The target was a bacterial metallopeptidase family protein.

Target sequence: MTLSKEAFEKLVAEGFERLPQWVREKIKNVALLVEDEPSKEVRKREGLRRNETLLGYYHGIPLSARGEHYGVGPTMPDTITLYQMPIEEAAFDNIGSYELPIFHDAVRSVVAETIWHEFAHHFGMDEGEVRRREQGRRDRVE

Starting binder sequence: SKETQENFLEMLRLFWDALGFLKASGKDKKLLEELKKAIEKAENAVNAGASEDEIYELFGKVFDVIDKIIRRYR

Predicted complex (target, then binder):
């Protein structure tokens, strides 16, 4: 990592502003978090090999899984965690330079793509996972 | 239902927005054309009133192409 956490957090905010306005409205209540790299728990859950990493991670209830009861009681806040070390590496891979104006712009671009990707997959999580969770995997005697 | 149709239209909007900014960022031209065709196919199915199962399957194929373009790890 070549940026302070504070400098990176500014680029995250600027990258978020590159998203279309209607997307920003959809995720305005999703918290954007920053961590250096994926935790052991996230790595295990996602099946990451030693040489693999993630740029971001959405945590929350899929929009397709929200039933008629969503929003009538307490729900866990959704988050998108951005991983600083993988994002800086991806930005460098894209442009081959740490020259500050160019590198900062590359980081903003990677951030925007990462947020969009995590949100889009959350928004489009398939109906099959919803059905499996709600059914509980056990058929009754029937 | 009306809510389901609105979700389909919002998914299509997300996909078209993605194609736009991925083209601007200079991603692989062959993959971008594949993405465009996948989005068009899903959009045509939504407009034609295809079944929800068919539409969700087509959305999955769009995501399969997006994941080839955006995938950052290995």
């Amino acid at each position: 990592m070549t940026l302070s956490k504070e400098a990176f957090e500014k680029l995250v905010a600027e990258g978020f502003e590159r998203l279309p306005q209607w997307v920003r409205e959809k995720i305005k209540n999703v918290a954007l978090l920053v961590e250096d790299e994926p935790s052991k728990e996230v790595r295990k859950r996602e099946g990451l090999r030693r040489n693999e990493t993630l740029l971001g991670y959405y945590h929350g209830i899929p929009l397709s899984a929200r039933g008629e009861h969503y929003g009538v009681g307490p729900t866990m806040p959704d988050t998108i965690t951005l991983y600083q070390m993988p994002i800086e590496e991806a930005a460098f891979d894209n442009i081959g330079s740490y020259e500050l104006p160019i590198f900062h712009d590359a980081v903003r671009s990677v951030v925007a793509e990462t947020i969009w990707h995590e949100f889009a997959h959350h928004f489009g999580m398939d109906e099959g996972e919803v059905r499996r969770r709600e059914q509980g995997r056990r058929d009754r005697v029937e | 239902s009306k809510e389901t149709q609105e979700n389909f239209l919002e998914m299509l909007r997300l996909f078209w927005d993605a194609l736009g900014f991925l083209k601007a960022s200079g991603k692989d031209k062959k993959l971008l054309e594949e993405l465009k065709k996948a989005i068009e196919k899903a959009e045509n199915a939504v407009n034609a009133g295809a079944s929800e199962d068919e539409i969700y399957e087509l959305f999955g194929k769009v995501f399969d192409v997006i994941d080839k373009i955006i995938r950052r790890y290995r």

All structures and binding effects described here were predicted by computation, not measured.

In the first round, binder Ala18, which lay in helix 1 against target Trp116, was changed to Gly. The replacement produced a large decline in predicted binding, so the starting design remained the reference, the best design so far. No reliable bound arrangement emerged. Glycine probably both removed a small contact with the tryptophan and loosened the helix.

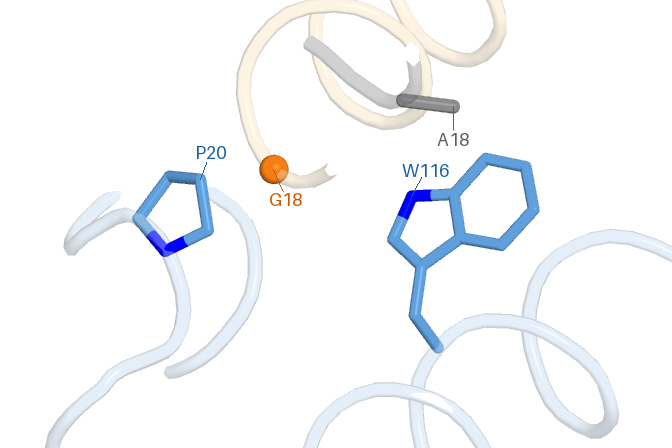
Ala18 to Gly, overlaid on the reference pose near target Pro20 and Trp116, with the old side chain gray, the new residue orange and target residues blue. Throughout, dashed lines are the polar contacts of just the one model drawn; some don't hold up in repeat predictions, and the text doesn't count them.

Round 2 combined Leu14 to Met in helix 1 with Asp67 to Tyr in helix 3. The leucine had nestled among target Trp22, Trp116, Phe119 and Phe123, and the aspartate had hydrogen-bonded to target His117 and His121. Relative to the reference, the pair made a much poorer predicted binder, which could not be placed with confidence. Disturbed hydrophobic packing or lost hydrogen bonds could have been responsible.

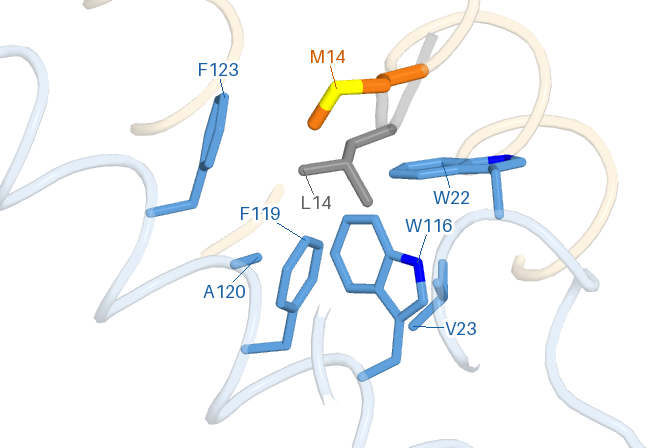
Leu14 to Met among target Trp22, Trp116, Phe119 and Phe123.

Round 3 changed Ile70 to Phe at a binder loop position touching target Trp116 and His117. Modelling suggested that this hindered recognition of the target. The ring kept both contacts and reached target Glu113, but the binder shifted and its Phe21 lost contact with target Trp116. The extra bulk may have displaced neighbouring packing.

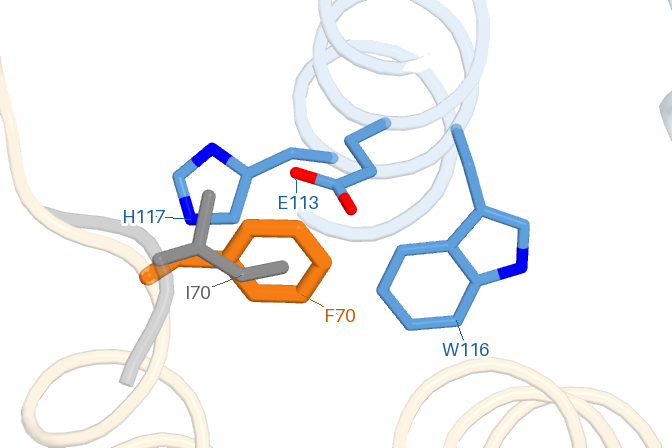
Ile70 to Phe beside target Glu113, Trp116 and His117.

Round 4 tested Asp67 to Thr alone, at the position bonded to target His117 and His121. With this replacement, predicted binding fell steeply, and no dependable complex was obtained. Threonine, neutral like the earlier tyrosine, probably could not substitute for a carboxylate engaging both histidines.

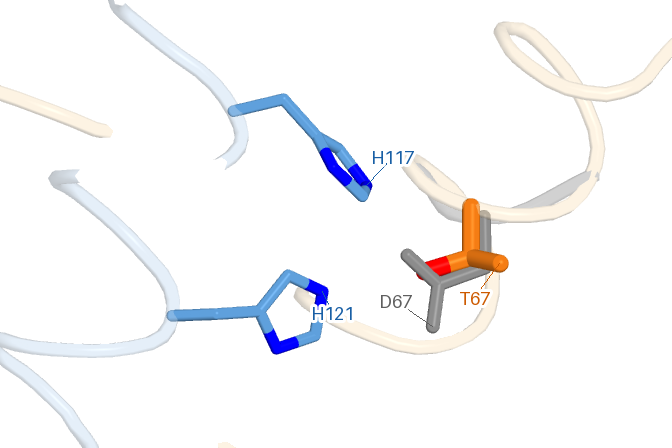
Asp67 to Thr, overlaid on the reference pose beside target His117 and His121.

Round 5 paired Phe21 to Met with Ile70 to Phe. Binder Phe21, in helix 1, had rested on target Glu113 and Trp116, and binder Ile70 on target Trp116 and His117. Introducing both brought a decline in predicted binding. Met21 kept the old contacts and added target Ala112, while Phe70 touched target Glu113 and His117 but not Trp116. Having been unfavorable alone, Phe70 was the likelier cause.

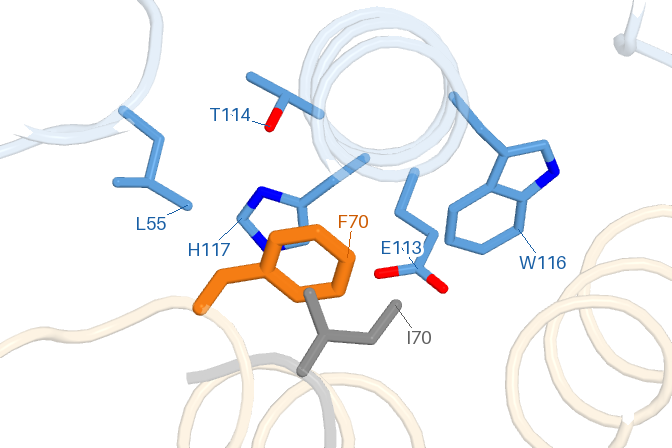
Ile70 to Phe with target Leu55, Glu113, Trp116 and His117.

Round 6 combined Phe21 to Met, over target Glu113 and Trp116, with Tyr56 to Phe in helix 3, where the tyrosine had only grazed target Glu127. Compared with the reference, the variant was a better predicted binder, and it became the new reference. Met21 retained both partners, Phe56 settled against target Gly128 and Arg131, and binder Arg72 gained contact with target Glu118. A flexible methionine or a ring freed of its hydroxyl may have fitted more easily, but neither was tested alone.

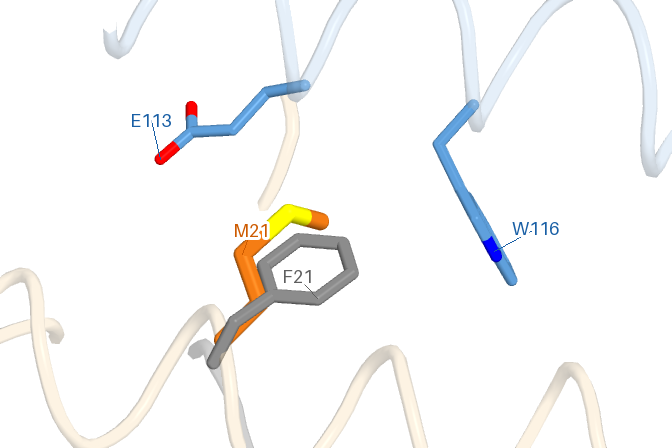
Phe21 to Met beside target Glu113 and Trp116.

Round 7 introduced Asn7 to Arg and Leu14 to Phe, both in helix 1. The asparagine had hydrogen-bonded to target Glu127, and the leucine had occupied the target's aromatic cluster. The model indicated strongly impaired recognition. Arg7 formed a salt bridge with target Asp126 and a hydrogen bond to the backbone of target Phe123. Phe14 kept the leucine's neighbours but lost a backbone hydrogen bond to target Trp116. The ring may have crowded the cluster, although the two effects were not separated.

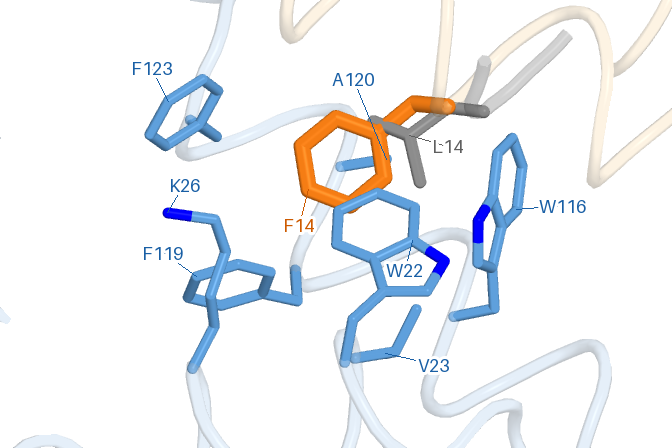
Leu14 to Phe among target Trp22, Trp116, Phe119 and Phe123.

Round 8 changed Met11 to Thr in helix 1 and Phe56 to His. The methionine had lain against target Phe123, and the phenylalanine against target Gly128 and Arg131. When both were replaced, predicted binding dropped sharply. Thr11 only brushed target Phe123, and His56 scarcely reached target Glu127. Smaller, more polar side chains probably weakened packing at one or both sites.

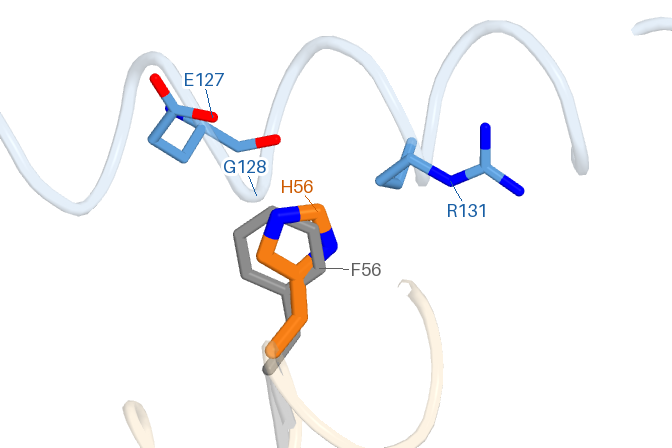
Phe56 to His near target Glu127, Gly128 and Arg131.

Round 9 returned to the alanine facing target Trp116, with Ala18 to Leu. The result was a decline in computed binding. Leucine still touched the tryptophan, while binder Met21 gained target Ala112 and binder Arg72 lost its packing with target Glu118. Together with the glycine result, this suggested a space best suited to a methyl group.

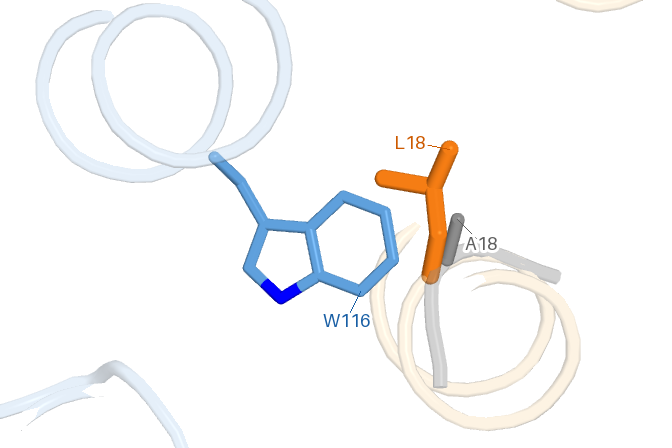
Ala18 to Leu against target Trp116.

Round 10 tested Asp17 to Met in helix 1, where the aspartate had touched target Pro20 and hydrogen-bonded to target Trp22. Against the reference, this made a far poorer predicted binder, with no well-defined placement on the target. Methionine is a weak hydrogen-bond acceptor, so an anchor to the tryptophan was probably lost.

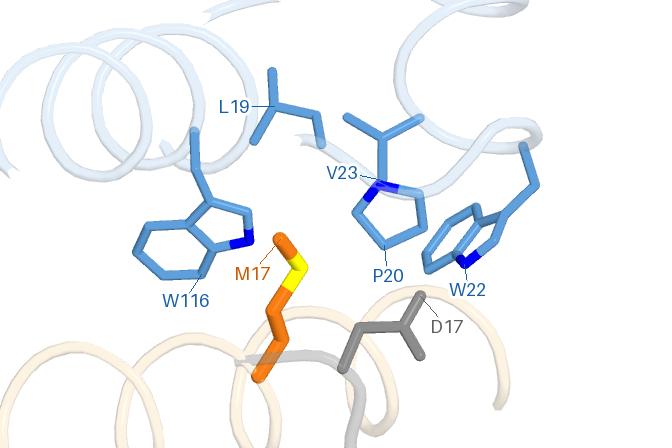
Asp17 to Met near target Pro20, Trp22 and Trp116.

Round 11 changed Ile66 to Asp, at a helix 3 position leaning on target Trp116. The calculations pointed to severely hindered recognition. Asp66 hydrogen-bonded to target His117 instead, and the salt bridges from binder Lys27 to target Glu113 and binder Arg72 to target Glu46 disappeared. The new bond apparently could not repay the cost of exchanging hydrophobic cover on the tryptophan for a charge.

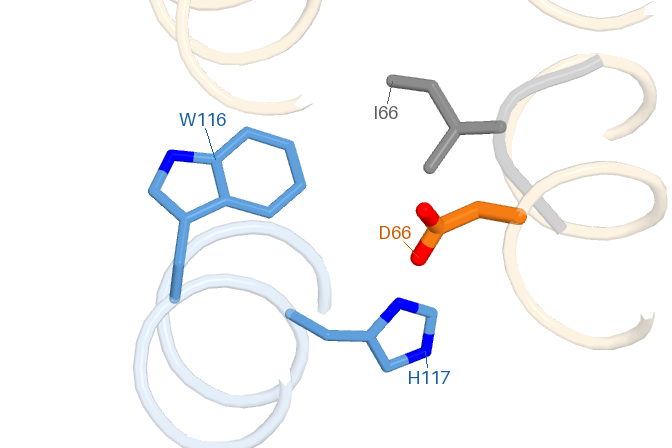
Ile66 to Asp beside target Trp116 and His117.

Round 12 tested Asn7 to Trp, replacing the side chain bonded to target Glu127. With this change, predicted binding stayed about the same, and the reference was kept. Trp7 spread across target Phe123, Gly124 and Glu127, and binder Ser25 gained a hydrogen bond to target Glu113. These additions may have just offset the asparagine's lost bond.

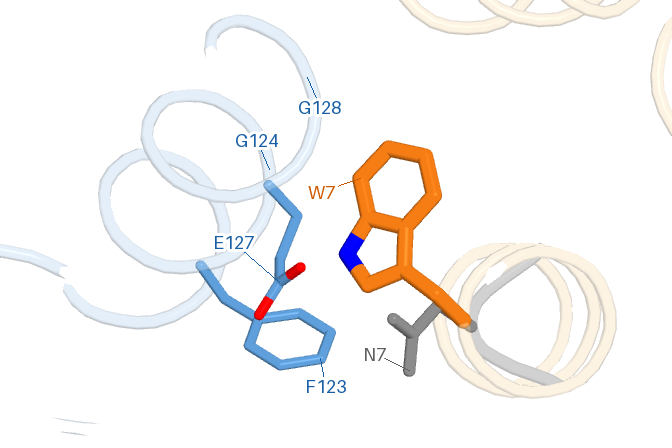
Asn7 to Trp with target Phe123, Gly124 and Glu127.

Round 13 changed Ser25 to Leu in helix 1, where the reference serine made only marginal contact with target Glu113. Introducing leucine gave a large decline in predicted binding. It packed against that glutamate, and no other contacts changed. A nonpolar group may have screened the carboxylate from water, but the contacts alone did not explain so large an effect.

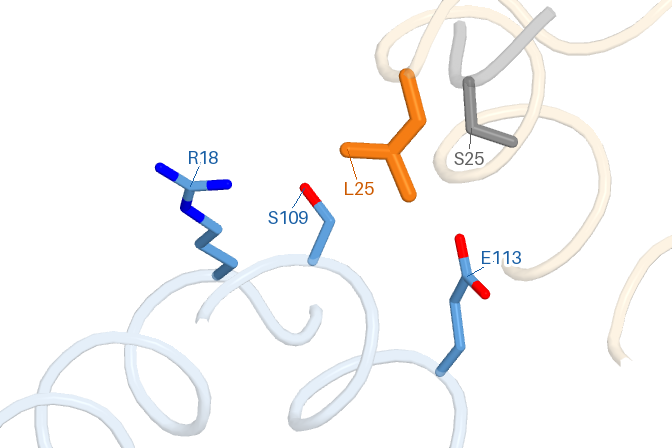
Ser25 to Leu near target Arg18, Ser109 and Glu113.

Round 14 tested Asn7 to His, again at the position bonded to target Glu127. Relative to the reference, this made a better predicted binder, which was carried forward. His7 lay against target Phe123. Elsewhere, binder Glu10 gained contact with target Trp22, binder Met21 reached target Ala112, and binder Ser25 hydrogen-bonded to target Glu113. A compact ring may have seated helix 1 better than tryptophan or arginine did. The serine bond was unlikely to be the whole explanation, since it had also appeared with Trp7.

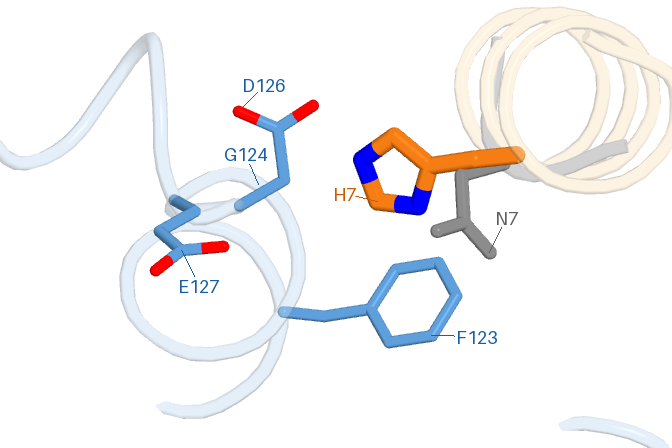
Asn7 to His with target Phe123, Gly124, Asp126 and Glu127.

Round 15 combined Glu10 to Gln in helix 1 with Tyr73 to Asp in the binder's C-terminal loop. The glutamate had touched target Trp22 and Phe123 and formed a salt bridge with target Lys26. The tyrosine had contacted target Leu48 and Leu54 and hydrogen-bonded to target Glu46. Modelling suggested that the pair hindered recognition. Gln10 retained only target Phe123, Asp73 found no lasting partner, and the binder shifted, breaking the bond from its Asp67 to target His121. Either the lost salt bridge or an acid replacing the ring near target Glu46 could have contributed.

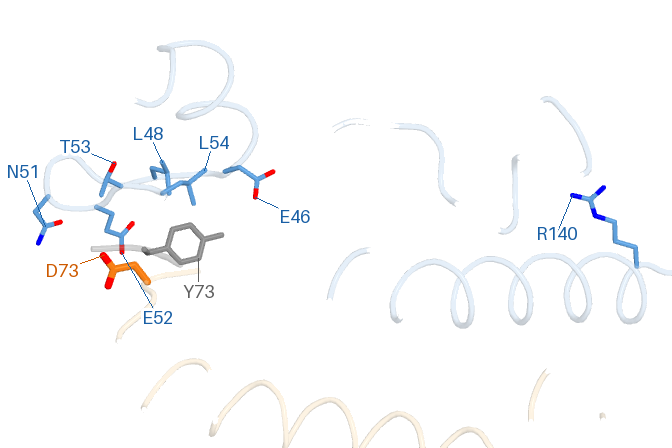
Tyr73 to Asp near target Glu46, Leu48 and Leu54.

Round 16 paired Leu14 to Ile, in the target's aromatic cluster, with Arg72 to Phe in the binder's C-terminal loop. The arginine had formed salt bridges with target Glu46 and Glu118 and lain along target Leu54 and His117. When both replacements were made, predicted binding fell greatly. Phe72 preserved a backbone hydrogen bond with target Leu55 and packed broadly, but could form neither salt bridge. Ile14 kept the same neighbours, although binder Glu10, Asp17 and Met21 each lost some packing. Missing charge pairs and a branched residue nudging helix 1 were both plausible causes.

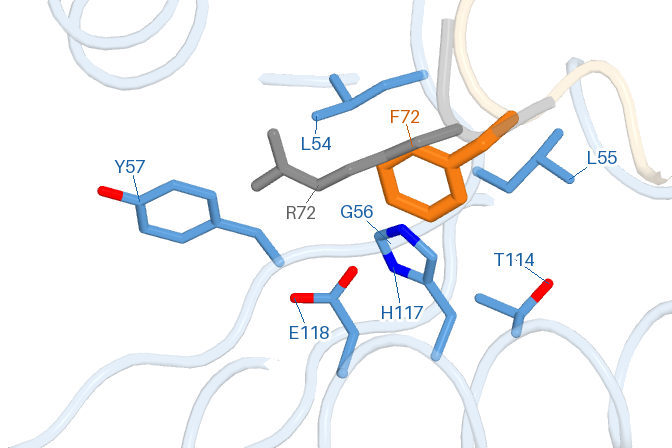
Arg72 to Phe among target Leu54, Leu55, Gly56, His117 and Glu118.

The best design overall was the reference from round 14, carrying Asn7 to His, Phe21 to Met and Tyr56 to Phe. It was predicted to bind far better than the starting design, and its interface was modelled with confidence.

Final binder sequence: SKETQEHFLEMLRLFWDALGMLKASGKDKKLLEELKKAIEKAENAVNAGASEDEIFELFGKVFDVIDKIIRRYR

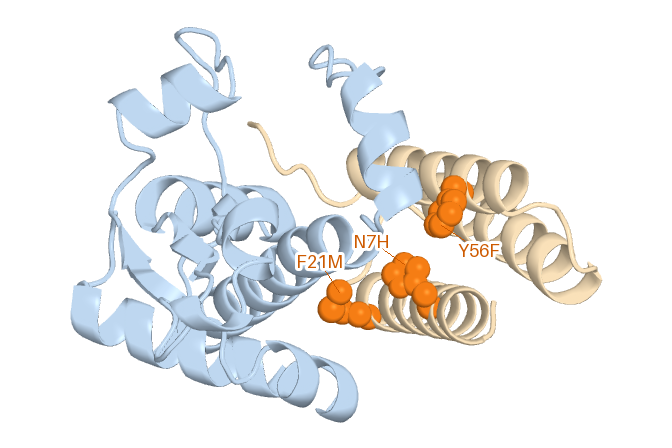
The final complex, with the target pale blue, the binder pale orange and the side chains that differ from the start as orange spheres.

Overall, the predictions favored closely fitted hydrophobic side chains over target Trp22, Trp116, Phe119 and Phe123, supplied by binder Met11, Leu14, Ala18, Met21, Ile66 and Ile70, with binder Phe63 on target Ala120 and His121. They also favored a compact histidine at binder position 7. Binder Phe56 belonged to a favorable pair, but was not among the final contacts.

Around this core, the preferred designs held polar anchors: binder Asp17 for target Trp22, binder Asp67 for target His117 and His121, binder Glu10 for target Lys26, and binder Ser25 and Lys27 for target Glu113. In the C-terminal loop, binder Arg72, Tyr73 and Arg74 met target acids Glu46, Glu118 and Asp93 while covering nearby leucines. Single replacements argued against removing the carboxylate at binder position 17 or 67, resizing 18, enlarging 70, charging 66 or placing a bulky nonpolar group at 25. The predictions also disfavored the changes at 10, 11, 14, 72 and 73, although that evidence came only from paired replacements.